User: How can an antibody grip a site where acidic and basic side chains crowd beside a small hydrophobic patch and exposed backbone? The target is YozG, an uncharacterized HTH-type transcriptional regulator from Bacillus subtilis.

Target: MAIIINIDVMLAKRKMSVTELSERVGITMANLSILKNGKAKAIRLSTLEAICKALECQPGDILEYRSDEDTGFVKKKYEGSTEK

Starting Fv: VH: QVQLVQSGAEVKKPGSSVKVSCKASGGTSGYYNFSWVRQAPGQGLEYLGWIADLLGDAKYNEKFKGRVTITADKSTSTAYMELSSLRSEDTAVYYCARTDYTSRGSGDSEYWGQGTMVTVSS VL: DVVMTQSPLSLPVTLGQPASISCRSSQSVVESDGVTWLYWFQQRPGQSPRRLIYKVSNLDSGVPDRFSGSGSGTDFTLKISRVEAEDVGVYYCMQRLQDPITFGQGTKLEIK

Reply: It must cover the nonpolar surface while finding partners for the polar groups it takes out of water. Every structure and outcome here comes from computational prediction, with nothing measured in a lab. H: and L: mark the heavy and light chains, and target residues have no prefix. Numbering is sequential along each chain.

User: What does G to S at position H:107 do?

Reply: H:G107, in CDR-H3, only grazes R24. Predicted affinity is about the same. The serine finds no lasting partner, and the starting design remains the incumbent, the best so far, on which the next candidate is built.

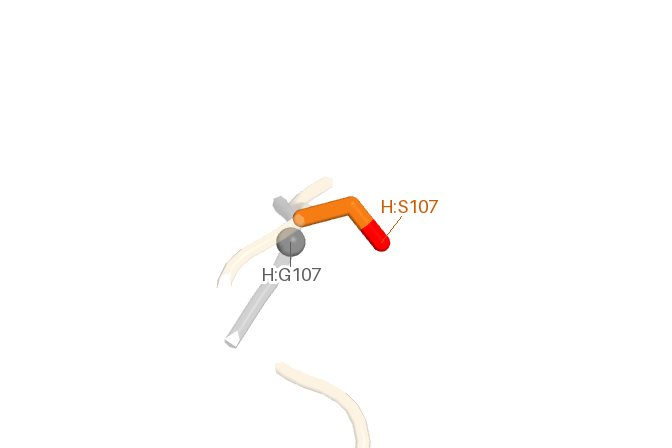
G to S at H:107, with old side chains gray, new ones orange and target residues blue, though none is near enough to appear here. Only one of the repeated predictions is pictured each time, with dashes for its possible hydrogen bonds; the discussion ignores those that don't recur across predictions.

User: How about S to R at position H:103 with E to S at position L:31?

Reply: H:S103 brushes E56, while L:E31 in CDR-L1 hydrogen-bonds to S17 and to T19's side chain and backbone. Predicted affinity falls, so the incumbent stays. No reliable pose emerges. Losing the glutamate's bonds is a plausible cause, but the arginine could also be responsible.

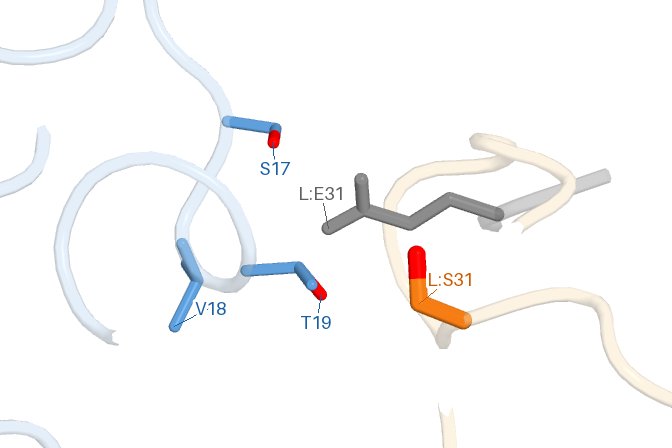
E to S at L:31, beside S17, V18 and T19.

User: And L to T at position H:55?

Reply: H:L55 in CDR-H2 rests against V25, I27 and T47. Predicted affinity hardly moves, and leucine stays. Threonine touches only V25 but bonds to its backbone, perhaps offsetting the lost packing. Elsewhere, CDR-H3 gains contacts as L:E31 loses its hydrogen bonds.

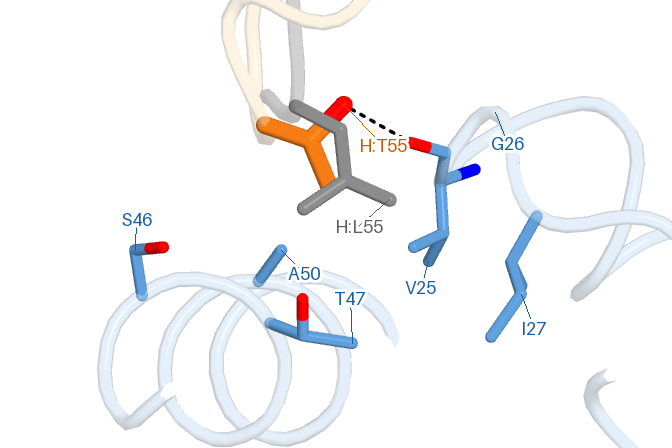
L to T at H:55, near V25, I27 and T47.

User: What if G to S at position H:107 comes with I to R at position L:101?

Reply: The glycine skims R24, and L:I101 in CDR-L3 has no stable target contact. This candidate is predicted to bind more tightly, and both mutations carry forward. L:R101 forms a salt bridge with E23, which already pairs with L:R96. Since the serine alone makes no difference, the arginine is the likely cause.

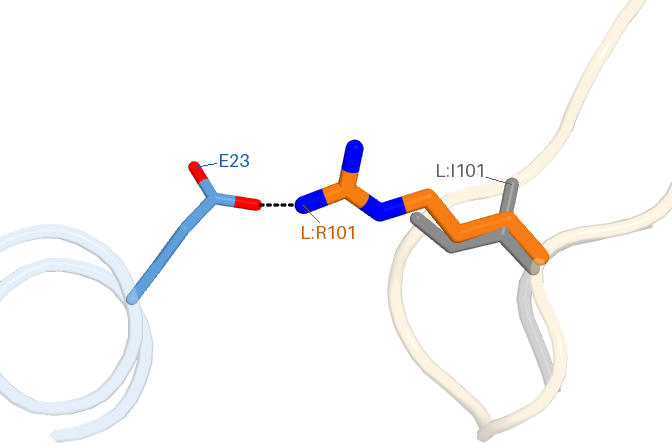
I to R at L:101, with E23.

User: What about L to I at position H:55?

Reply: In the incumbent, this leucine lies against V25, I27, T47 and A50. Predicted affinity is essentially unchanged, so leucine remains. Isoleucine keeps all those contacts except I27, suggesting that the patch tolerates different side-chain shapes.

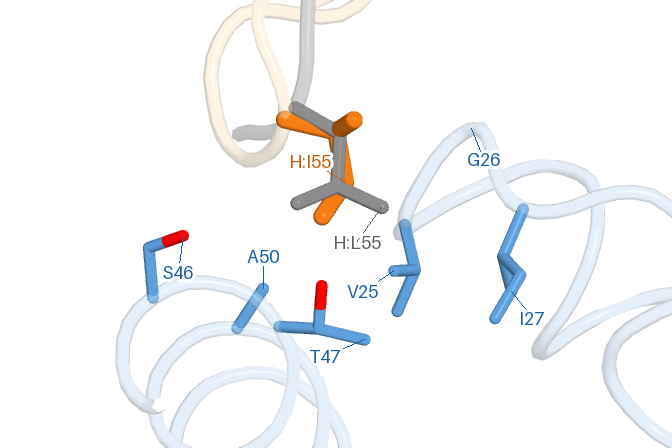
L to I at H:55, near V25, I27, T47 and A50.

User: How do S to A at position H:103 and E to D at position L:31 fare?

Reply: The serine lightly touches E56, and the glutamate bonds to S17 and T19. Predicted affinity rises, making this the incumbent. H:A103 still only brushes E56. L:D31 keeps the S17 bond and the T19 packing without bonding to T19, while L:D33 gains a bond to V18's backbone and L:W37 reaches E23. The shorter acid may let CDR-L1 settle closer, though neither mutation is tested alone.

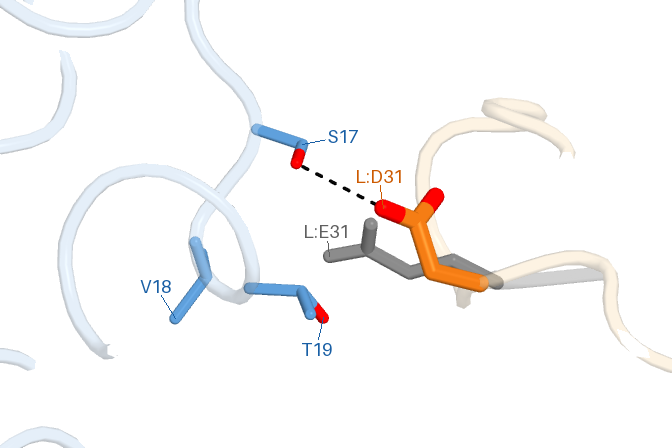
E to D at L:31, beside S17, V18 and T19.

User: What happens with D to T at position H:57?

Reply: H:D57 in CDR-H2 makes no persistent contact. With threonine, predicted affinity is higher, and the mutation is kept. H:T57 hydrogen-bonds to G26's backbone, and H:R104 now meets E56. A neutral hydroxyl probably suits this exposed loop better than a carboxylate, which is costly to remove from water.

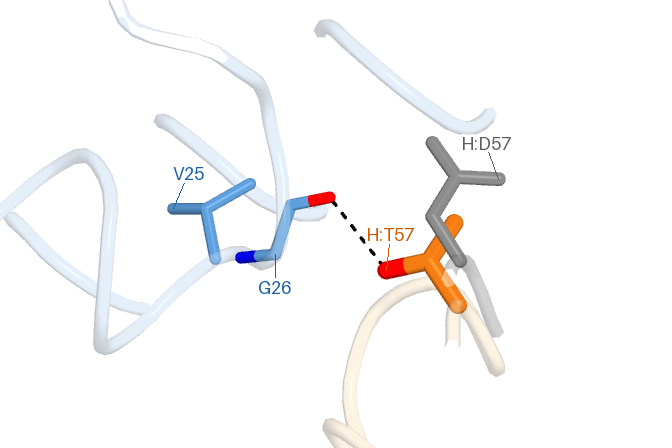
D to T at H:57, with V25 and G26.

User: And N to Y at position H:33?

Reply: H:N33 in CDR-H1 bonds to E23's backbone. The candidate is predicted to bind more weakly and is dropped. Tyrosine leans on E23 without that bond, and H:W50 loses its own E23 contact. The ring seems to crowd a spot suited to a small polar group.

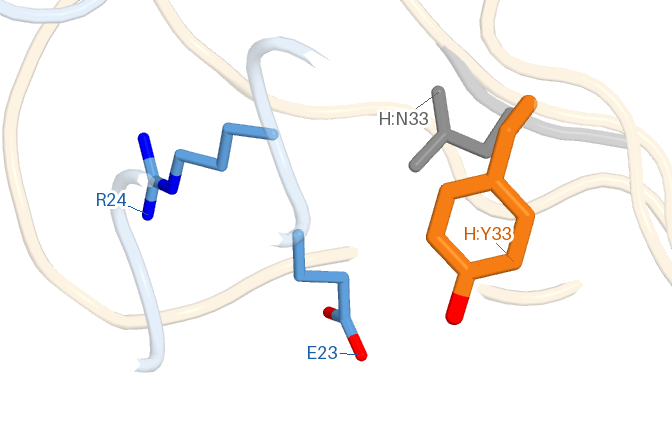
N to Y at H:33, with E23 and R24.

User: What about T to S at position H:57 plus A to S at position H:103?

Reply: The threonine bonds to G26's backbone, and the alanine grazes E56. Predicted affinity holds roughly level, leaving the incumbent in place. Both serines reproduce those contacts, consistent with the hydroxyl being what matters at H:57.

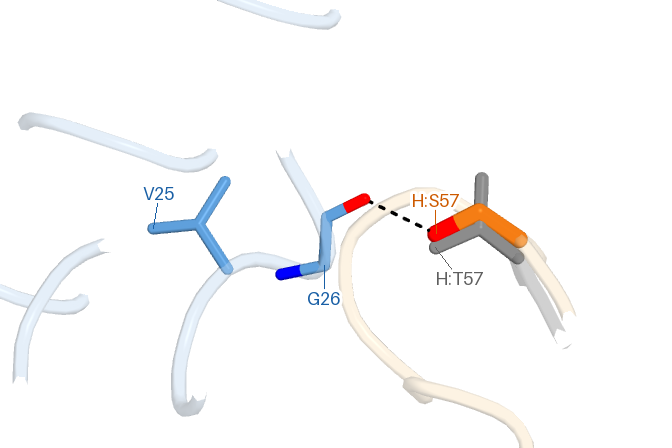
T to S at H:57, with V25 and G26.

User: How about D to N at position L:33 with W to H at position L:37?

Reply: L:D33 touches S17 and bonds to V18's backbone, while L:W37 covers T19, E20 and E23. Predicted affinity is lower, and neither mutation is kept. Asparagine preserves the aspartate's contacts, but histidine reaches only T19. The bonds from H:Y31 to R24 and H:Y101 to E23 also disappear. The smaller ring is the likelier culprit, although the lost charge may contribute.

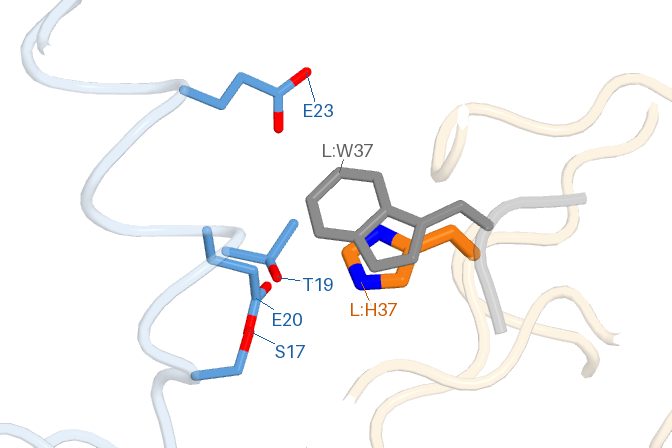
W to H at L:37, near T19, E20 and E23.

User: And W to F at position L:37 alone?

Reply: The tryptophan again starts on T19, E20 and E23. There is little change in predicted affinity, so it stays. Phenylalanine retains T19 and E20, while L:R96 adds packing against E23. A large nonpolar ring appears sufficient. The bond from H:Y101 to E23 goes here too, so it may be dispensable.

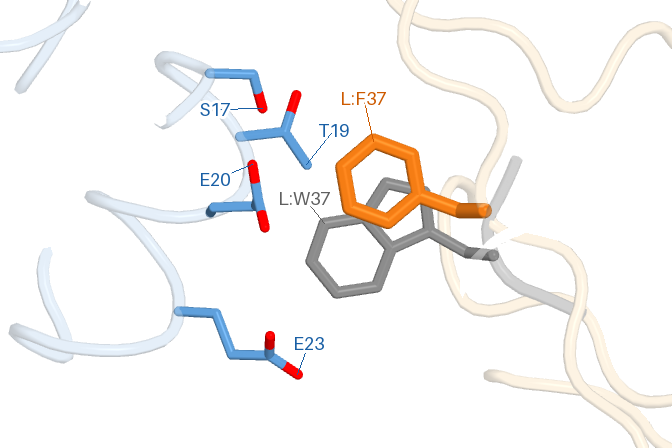
W to F at L:37, near T19, E20 and E23.

User: What comes of S to G at position H:106, V to A at position L:56 and L to R at position L:59?

Reply: None of the old residues consistently touches the target. Predicted affinity rises slightly, and all three mutations enter the incumbent. H:G106 bonds to E20 through its backbone. The neighboring backbone engages too, with H:R104 and H:S107 bonding to R24 and H:G105 to R14's backbone. Glycine's flexibility may let CDR-H3 lie closer. The two new CDR-L2 residues stay off the target, but indirect effects remain possible.

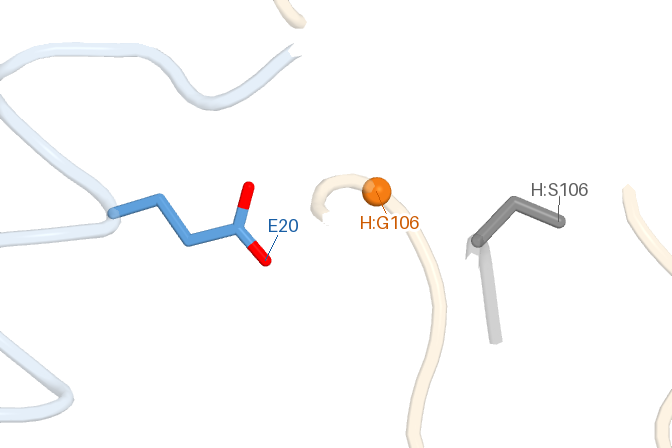
S to G at H:106, near E20, with the old binder overlaid on the new pose.

User: What about G to Y at position H:105 with D to N at position L:31?

Reply: H:G105 has that backbone bond to R14, and L:D31 bonds to S17 and touches T19. Predicted affinity falls sharply, so the incumbent stands. Tyrosine makes extensive contacts with the target's R14, M16, A54, L55 and E56, and asparagine bonds to T19 instead of S17. Meanwhile H:L54 loses A50 and H:T102 loses its backbone bond to R24. The bulky ring may displace the interface, or removing the acid may unsettle CDR-L1.

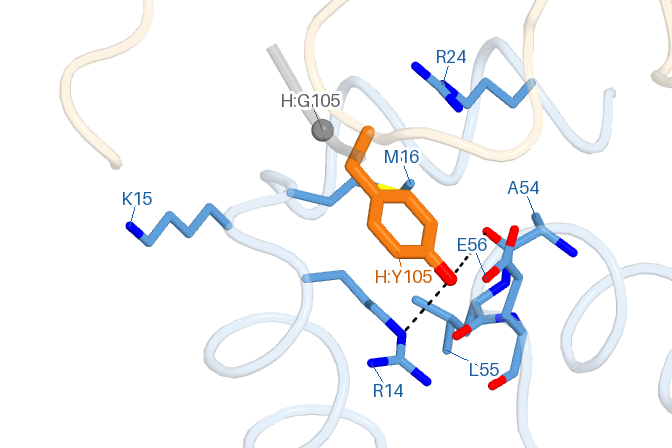
G to Y at H:105, among target residues including R14, M16, A54, L55 and E56.

User: And A to D at position H:103 with V to H at position L:35?

Reply: H:A103 now sits against E56, and L:V35 skims S17. Predicted affinity is comparable, and neither mutation carries forward. Aspartate only brushes K53 and E56, while histidine lies against M16 and S17. CDR-H3 trades backbone bonds to R24 for bonds to E56, so gains and losses may cancel.

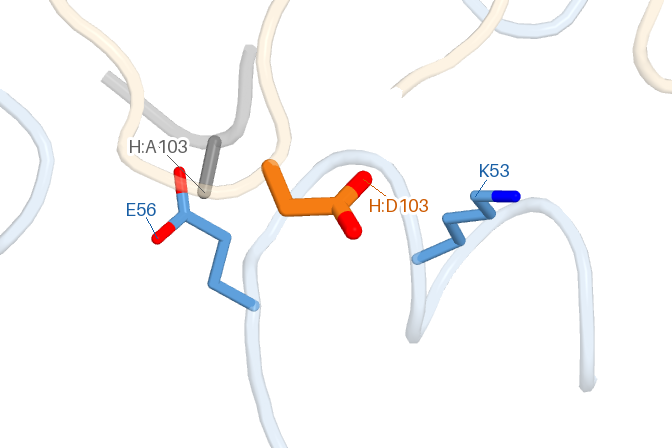
A to D at H:103, near K53 and E56, with the old binder overlaid on the new pose.

User: How do Y to F at position H:31 and R to L at position H:104 fare?

Reply: H:Y31 bonds to R24 and rests against R24 and A54, while H:R104's backbone also bonds to R24. This pair is predicted to bind more weakly and is set aside. Phenylalanine keeps the packing but lacks the bonding hydroxyl, and leucine meets E56 instead of R24. CDR-H3's backbone bonds to R14 and E20 vanish too. Either mutation could be disrupting this polar network.

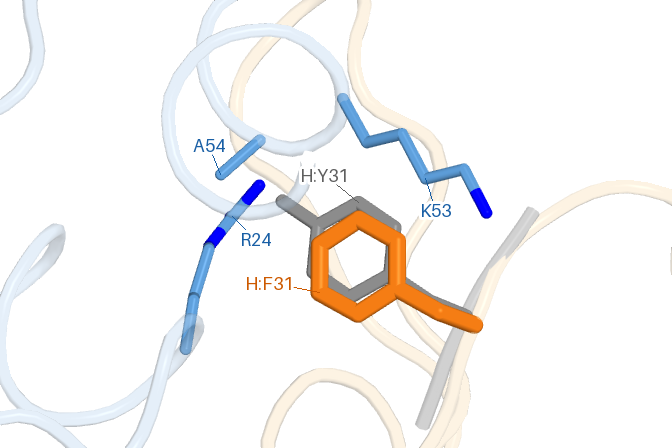
Y to F at H:31, with R24, K53 and A54.

User: What about A to W at position H:52, G to H at position H:106 and D to Q at position L:31?

Reply: H:A52 lightly touches the stretch from E23 to G26, H:G106 bonds to E20, and L:D31 engages S17 and T19. Predicted affinity is much lower, and the incumbent remains. Tryptophan covers V25 and G26 and bonds to E23's backbone, but H:N33 and H:W50 lose their E23 contacts and H:L54 loses A50. Histidine turns to R14 and K15, and glutamine keeps only the T19 packing. Added bulk probably disturbs the fit, though no single mutation can be blamed.

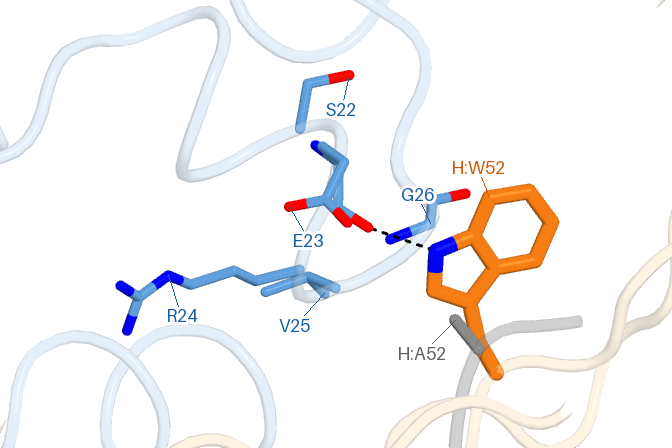
A to W at H:52, beside E23, R24, V25 and G26.

User: Which design comes out best, and what does this target want?

Reply: The incumbent, carrying H:T57, H:A103, H:G106, H:S107, L:D31, L:A56, L:R59 and L:R101, is predicted to bind far more tightly than the start.

Final Fv: VH: QVQLVQSGAEVKKPGSSVKVSCKASGGTSGYYNFSWVRQAPGQGLEYLGWIADLLGTAKYNEKFKGRVTITADKSTSTAYMELSSLRSEDTAVYYCARTDYTARGGSDSEYWGQGTMVTVSS VL: DVVMTQSPLSLPVTLGQPASISCRSSQSVVDSDGVTWLYWFQQRPGQSPRRLIYKASNRDSGVPDRFSGSGSGTDFTLKISRVEAEDVGVYYCMQRLQDPRTFGQGTKLEIK

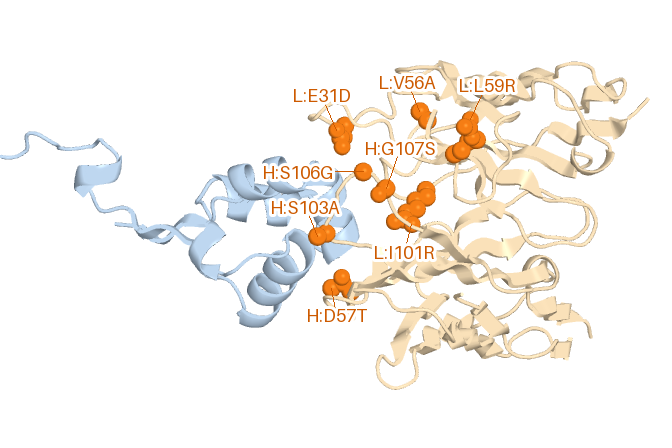
The final complex, with the target pale blue, the binder pale orange and the side chains that differ from the start as orange spheres.

The predictions favor positive charges facing the target's acids, with L:R96 and L:R101 at E23 and L:K55 at E20. For exposed backbone they favor small polar partners, such as H:N33 at E23 and a hydroxyl at H:57 for G26. H:L54 and H:L55 cover the patch around V25 and A50, with isoleucine or threonine tolerated at H:55, and tryptophan or phenylalanine at L:37 covers T19 and E20.

Less certainly, because the mutations come in combinations, they favor aspartate at L:31 for S17, tyrosine at H:31 for R24, and glycines at H:105 and H:106 that bring the loop's backbone to the target. They argue against a large ring at H:33 and, more tentatively, against bulk at H:52, H:105 or H:106, histidine at L:37 and removing the acid at L:31. A larger side chain can add contacts of its own while predicted affinity falls, so check what its neighbors lose.